Mutating a nanobody against a polymer-forming cytoskeletal protein

The nanobody covered a surface near the C-terminal end of its target, a polymer-forming cytoskeletal protein. There, two strands and their adjoining loops offered exposed backbone and a patch of nonpolar side chains bordered by arginines and glutamates. All structures and binding effects described here were computed, and none was measured.

Target sequence: MIRERQNDQGPGDAVISIIAPGMTVVGNCESDGTIRVEGSVSGSIKAGKAVVVGKKGLVSGEIFTQDAVISGRVEGSLLAASRLELKSTARIEGEVRTRRMQLEEGAVLNGTVEMGAEATKGTQPKEGASTLGRQPSSTKPSPEGTAT

Starting nanobody: EVQLVESGGGLVQPGGSLRLSCAASGRTSSIATMAWFRQAPGQEREFVAGIILKVGLNLYADSVRGRFTNSRDNSKNTLYLQMNSLRAEDTAVYYCAAVTNGELEFDTDPDFWAYWGQGTLVTVSS

The predicted pose of the binder on its target:
């Protein structure tokens, strides 16, 4: 394990794309590298290396990546083929698929989790249709306030 | 140390049901995660279902989702696996596994798991 996973590869070998706070994307984002979401995305995100959803980030739709670090909200489906990390502020509604999971207390996952190599293999929303049909977050009257 | 004892295996026809139990004893308060694995002859152990105890999160392999249900009785330190709609390919020795570190980590690799039971045989056959 060993060497740091990437910072020894010379300049510019890790591409990071940022959806800044206040930015809204309706559509699909694709990169061979890392996509960081601090604003909102309605649609799909494909990142060859990683997706980071910041504390105020929102993704409504699908995420496909190797590693995911979630601090904000994901509504829909999330495939992190290698590893998923959920920070304490993470809120996921829908389907998760990964091989390895790491959580912080406070993370909320409402939906299904499928684990293992088969769960992450060849699985992608193949739908050519516009499938963004998630409900507008009709969360309960109380704001996730089971914290006591 | 932690000891795990499985029970509930047996012979059942396709479409049938079984309920497996895994009783934990010893230093059970140190258990962070528990899981069911299975192994068919000539194959590697594969993840079936598990739970991260601190947050009560149940996790399933794709091949069993919707048919198998994981549950736990905290007062008895027992993990259950309800297996419904059984198929011939579910035939295997089922193992209970546990880890006492990494409280909020879960990995489907068998090498992640420190404690194992002896296994209980499930045979699905006409």
């Amino acid at each position: 394990m060993i060497r740091e996973r990437q910072n020894d590869q010379g300049p510019g070998d890790a591409v990071i794309s940022i959806i800044a706070p206040g930015m809204t994307v309706v559509g699909n984002c694709e990169s061979d590298g890392t996509i960081r979401v601090e604003g909102s995305v309605s649609g799909s995100i494909k990142a060859g290396k990683a997706v980071v959803v910041g504390k105020k980030g929102l993704v409504s739709g699908e995420i496909f990546t190797q590693d995911a670090v979630i601090s904000g909200r994901v509504e829909g489906s999330l495939l992190a083929a290698s590893r998923l990390e959920l920070k304490s502020t993470a809120r996921i509604e829908g389907e998760v698929r990964t091989r390895r999971m790491q959580l912080e207390e406070g993370a909320v996952l409402n939906g299904t989790v499928e684990m293992g190599a088969e769960a992450t293999k060849g699985t992608q929303p193949k739908e050519g249709a516009s499938t963004l049909g998630r409900q507008p977050s009709s969360t309960k009257p109380s704001p996730e306030g089971t914290a006591t | 140390e932690v000891q795990l004892v499985e029970s509930g295996g047996g012979l059942v026809q396709p479409g049938g049901s079984l309920r497996l139990s895994c009783a934990a004893s010893g230093r059970t308060s140190s258990i962070a995660t528990m899981a069911w694995f299975r192994q068919a002859p000539g194959q590697e152990r594969e993840f079936v279902a598990g739970i991260i105890l601190k947050v009560g999160l149940n996790l399933y392999a794709d091949s069993v989702r919707g048919r198998f249900t994981n549950s736990r009785d905290n007062s008895k330190n027992t993990l259950y696996l309800q297996m419904n709609s059984l198929r011939a390919e579910d035939t295997a020795v089922y193992y209970c596994a546990a880890v006492t570190n990494g409280e909020l980590e879960f990995d489907t690799d068998p090498d992640f798991w420190a404690y194992w039971g002896q296994g209980t045989l499930v045979t699905v056959s006409s």

Residues were numbered sequentially along each chain, without an antibody numbering scheme. The binder's CDR3 loop formed backbone hydrogen bonds with target R99, M101 and L103, and its framework residue Y60 did so with target V113 and M115. All mutations were in the binder, and each mutant was made from and compared with the current lead, initially the starting design.

Once L57V/L59K/L104K was in the sequence, predicted affinity was far lower. In CDR2, L57 had grazed target M101, L103 and V113, while L59 had rested on target V113 and M115. In CDR3, L104 had lain against target L103, E104 and E105. The mutant could not be placed reliably on the target. Charged lysines probably suited these leucine sites poorly, although the three mutations were not separated.

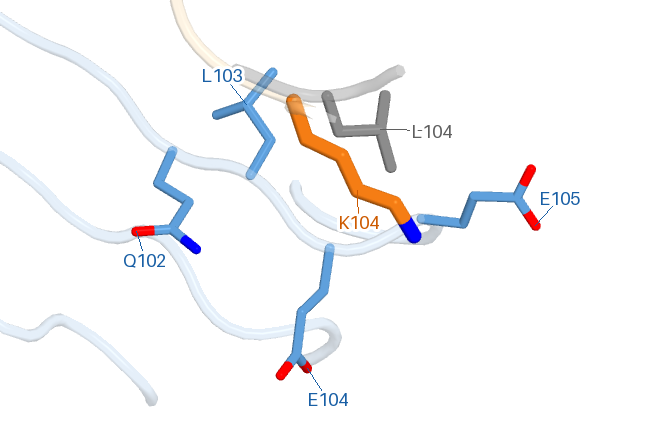
L104K beside target Q102, L103, E104 and E105, with the old side chain gray, the new one orange and target residues blue. Throughout, dashed lines are the polar contacts of just the one model drawn; some don't hold up in repeat predictions, and the text doesn't count them.

What E103L/D107S produced was weaker predicted binding. CDR3 position 103 had no stable contact as either residue. S107 still touched target R100 but lacked the salt bridge made by D107. The binder shifted, its T108 gaining contact with target R99 and its L104 losing target E104. The missing charge pair may have contributed, but the starting design remained the lead in any case.

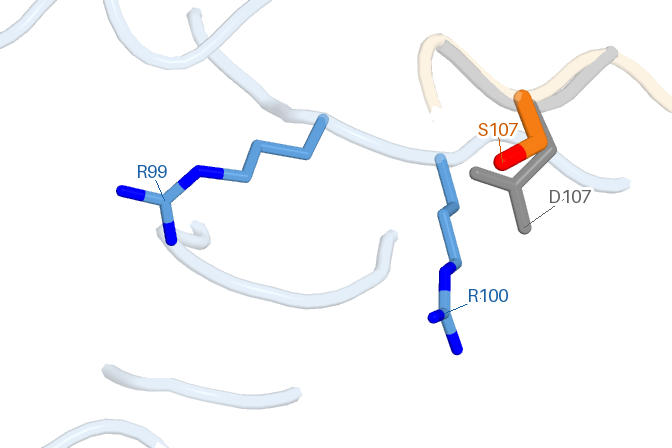
D107S beside target R99 and R100.

With the current lead as the baseline, N101S/F106I raised predicted affinity. CDR3 position 101 made no lasting contact before or after. I106 kept the backbone hydrogen bond to target M101 but lost the packing of F106 against target M115. The pose moved, and binder T108 traded contact with target G116 for R99. Isoleucine favors an extended backbone and may have suited the pairing with the target strand, though the contacts did not explain the gain. This mutant became the lead.

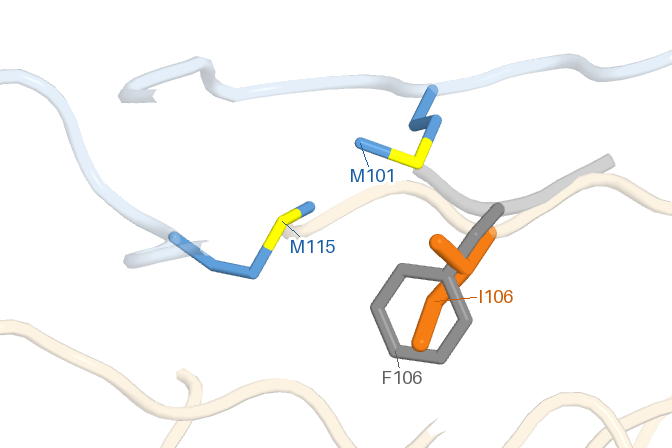
F106I beside target M101 and M115.

I106Y/T108P was expected to weaken binding greatly. Binder I106 and T108 had hydrogen-bonded to the backbone of target M101 and R99, respectively, and T108 had also touched target R99 and M115. No dependable pose emerged for the mutant. Proline lacks an amide hydrogen and restricts the backbone, so it may have broken the pairing, while tyrosine may have been too bulky.

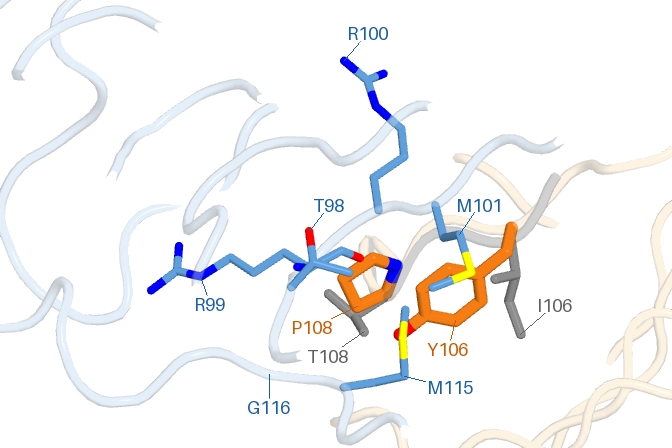
I106Y/T108P beside target R99, R100, M101, M115 and G116.

Once L59I/T108D was introduced, predicted affinity was higher. I59 lay against target V113 and M115, as leucine had. D108 kept the backbone bond to target R99 and added a salt bridge with it, along with hydrogen bonds to the backbone of target G116 and A117. Binder I106 also came to touch target M115. A short carboxylate able to meet both an arginine and backbone amides was the likelier source of the gain, though it was not tested alone. Both mutations were carried forward.

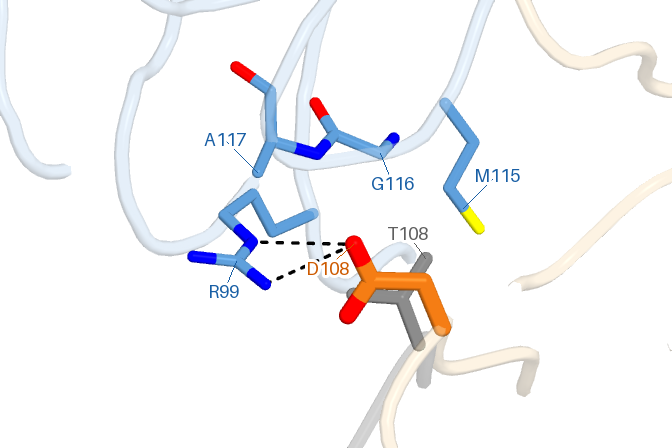
T108D beside target R99, M115, G116 and A117.

What V55I/I106F produced was much weaker modelled binding. In CDR2, V55 had packed against target L103, which I55 only brushed. F106 retained the contacts of isoleucine with target M101 and M115, but the binder shifted. Its D108 lost target M115, its L57 gained target V113, and its E103 approached the like-charged target E105. The larger side chains may have disturbed the fit.

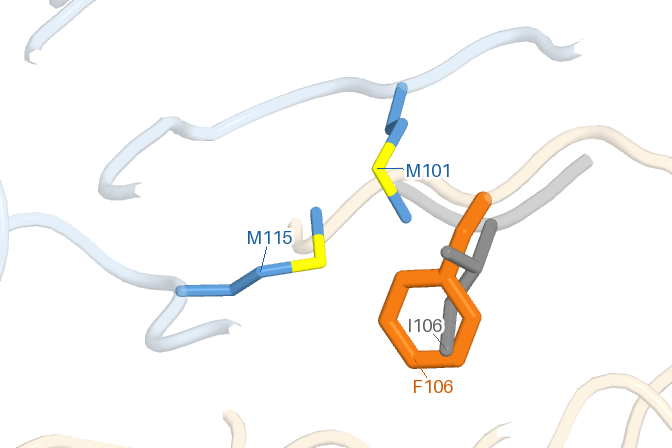
I106F beside target M101 and M115.

Against the same lead, V55I/I106F/D107S kept predicted affinity near baseline. Positions 55 and 106 behaved as in the preceding mutant, but binder D108 stayed on target M115. S107 touched target R100, as did the lead's D107, which by now had no salt bridge to lose. Since only D107S distinguished the two mutants, serine accounted for the recovery in this background, perhaps by removing a negative charge next to D108. The lead was unchanged.

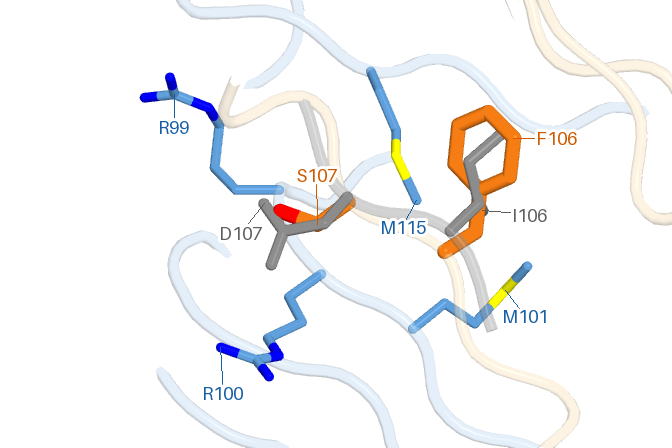
I106F/D107S beside target R99, R100, M101 and M115.

N58T/I106F was expected to impair binding severely. N58, in CDR2, had no persistent target contact, whereas I106 had been bonded to target M101 and seated against target M115. The mutant had no reliable pose from which to read new contacts. As in the V55I/I106F mutant, phenylalanine was combined with D107 and D108, a possibly unfavorable arrangement.

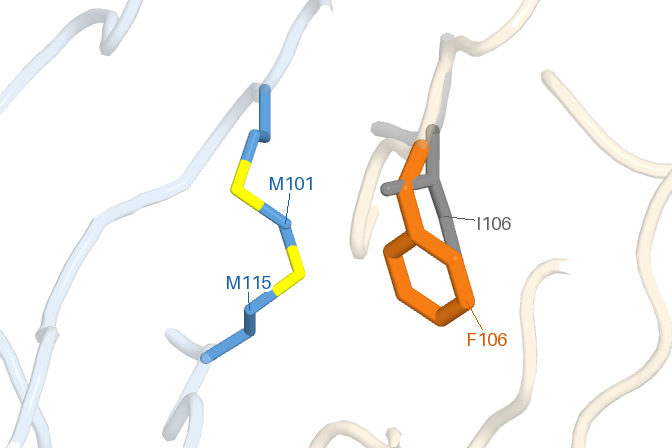
I106F beside target M101 and M115.

With E103L/I106F in the sequence, predicted affinity was again far lower. L103 in the binder lost the light contact that glutamate had made with target Q102, which binder E105 now touched. F106 kept its contacts with target M101 and M115, but binder D108 once more lost M115. This recurrence suggested that the aromatic ring could crowd D108 away from the methionine.

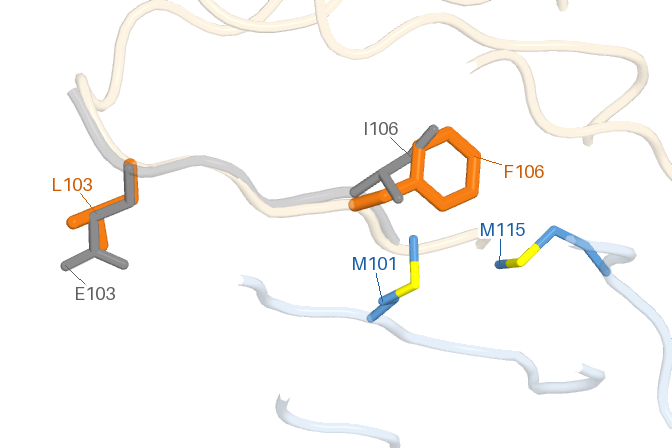
I106F/E103L, with target M101 and M115 drawn.

What D107E/D108S produced was a large loss of predicted binding. The longer E107 formed a salt bridge with target R100. S108 kept backbone bonding to target R99 and contact with target M115, but lost the R99 salt bridge and the hydrogen bonds to target G116 and A117. The new charge pair apparently could not replace the network around D108.

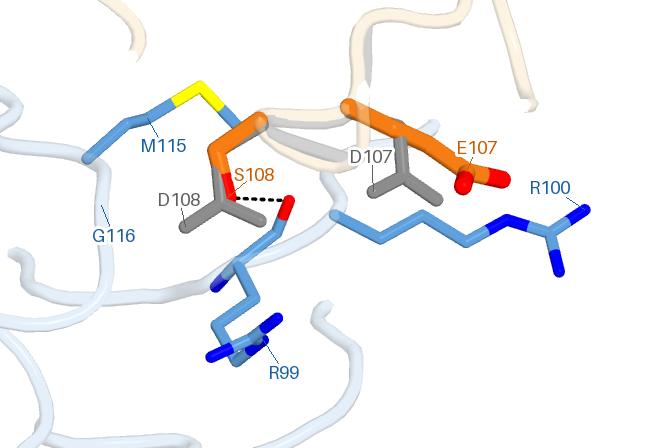
D107E/D108S beside target R99, R100, M115 and G116.

Relative to the current lead, A32S/N58T/D107S raised predicted affinity. Position 32, in CDR1, had no regular target contact either way, and T58 just reached target V113. S107 stayed against target R100 and added a hydrogen bond to the backbone of target R99, while binder E105 gained contact with target Q102. The serine bond was a plausible contributor, consistent with the earlier recovery beside D108, but it was not isolated here. This mutant became the lead.

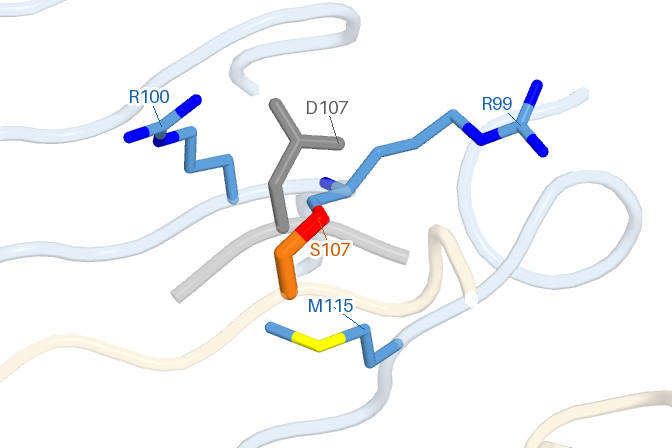
D107S beside target R99, R100 and M115.

S107A/D108G was expected to weaken binding sharply. A107 still touched target R100 but lost the hydrogen bond to target R99. G108 kept only its backbone bond to R99, giving up the salt bridge and the contacts with target M115 and G116. In the shifted pose, binder F112 met target R100 and binder D62 left target A119. Backbone pairing seemed insufficient without the polar side chains.

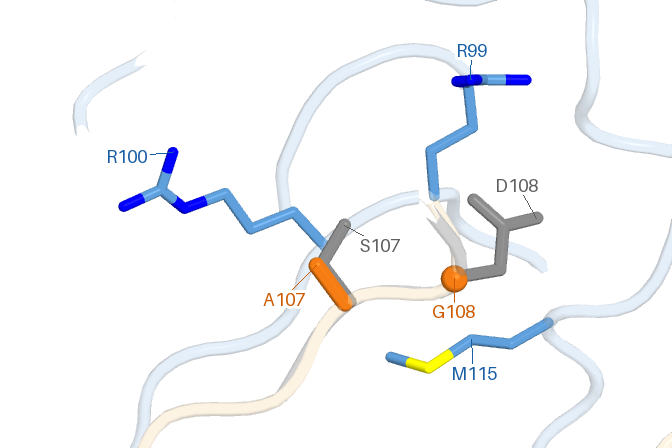
S107A/D108G beside target R99, R100 and M115.

Once K54D/F112Y was present, predicted affinity was much lower. K54, in CDR2, had formed a salt bridge with target E105, whereas D54 made no stable contact. In CDR3, Y112 lost the marginal contact of phenylalanine with target R100. The binder moved, and its L57 left target M101. Reversing the charge opposite a glutamate was the more probable cause.

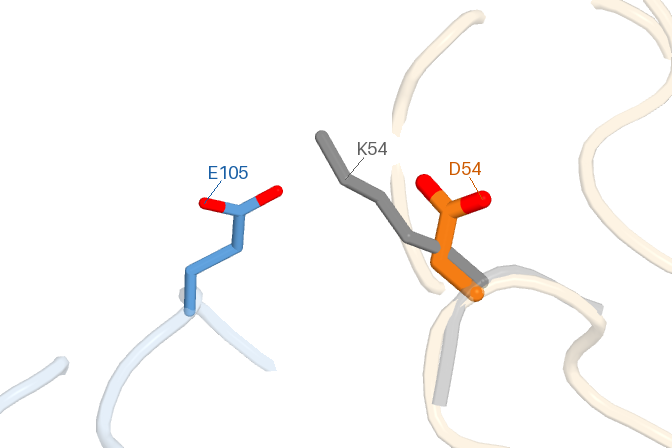
K54D beside target E105.

What K54R/E105N/D108Q produced was far weaker computed binding. R54 preserved the salt bridge to target E105. Binder N105 still touched target Q102 but lost the bridges that glutamate had made with target R83 and R100. Q108 lost the R99 salt bridge and the hydrogen bond to target G116. As the pose shifted, binder V55, L57 and D62 parted from target L103, M101 and A119, respectively. Neutral amides were apparently poor substitutes for acids facing these arginines.

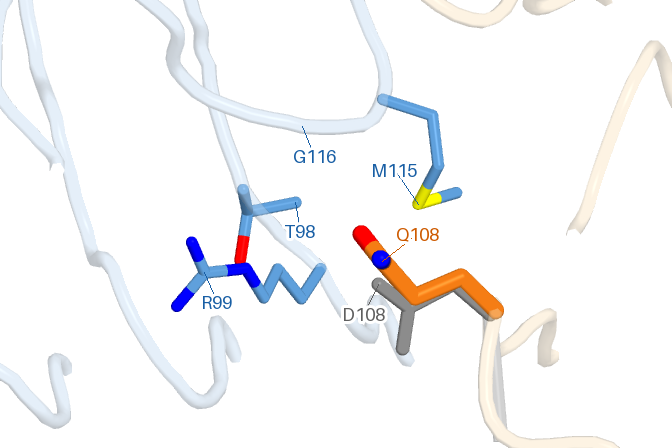
D108Q beside target T98, R99, M115 and G116.

With the current lead as the baseline, I52E/L57D greatly lowered predicted affinity. In CDR2, I52 had lightly touched target M101 and L103, and L57 had rested on target M101 and V113. No credible pose was obtained. Two carboxylates facing this nonpolar patch would probably have shed water without finding charged partners.

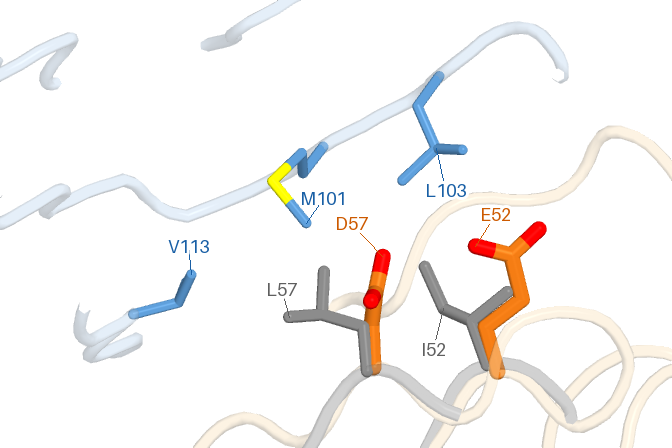
I52E/L57D beside target M101, L103 and V113.

The best design overall therefore carried A32S/N58T/L59I/N101S/F106I/D107S/T108D. It was predicted to bind far better than the starting nanobody, with a confidently modelled interface.

Final nanobody: EVQLVESGGGLVQPGGSLRLSCAASGRTSSISTMAWFRQAPGQEREFVAGIILKVGLTIYADSVRGRFTNSRDNSKNTLYLQMNSLRAEDTAVYYCAAVTSGELEISDDPDFWAYWGQGTLVTVSS

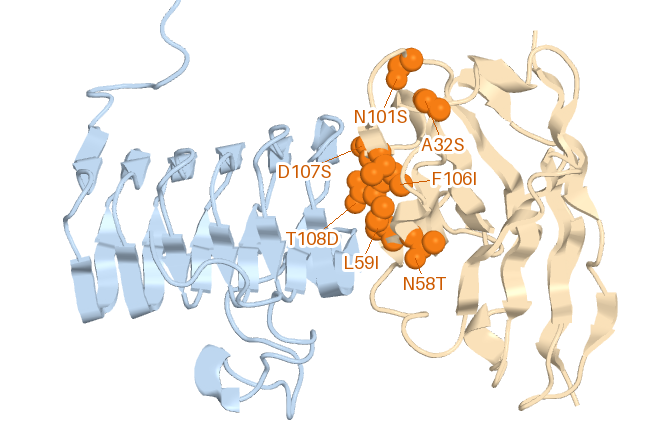
The final complex, with the target pale blue, the binder pale orange and side chains that differ from the start as orange spheres.

The predictions favored a binder that paired its backbone with the target through Y60, L104, I106 and D108, and covered target M101, L103, V113 and M115 with nonpolar side chains at binder positions 47, 55, 57, 59, 104 and 106. Isoleucine was preferred at 106, although phenylalanine was tolerated in a mutant carrying both S107 and D108. Around this patch, they favored complementary charges: binder K54 against target E105, binder R65 against target E114, binder E105 against target R83 and R100, and binder D108 against target R99, where it also reached the backbone of target G116. Serine was favored at 107 once D108 was present.

The predictions disfavored mutants that put charges on the nonpolar patch, an acid at binder position 54, leucine at 103, a neutral amide at 105, or proline, serine, glycine or glutamine in place of the aspartate eventually favored at 108. Because every mutant carried several mutations, most of these preferences remained inferences.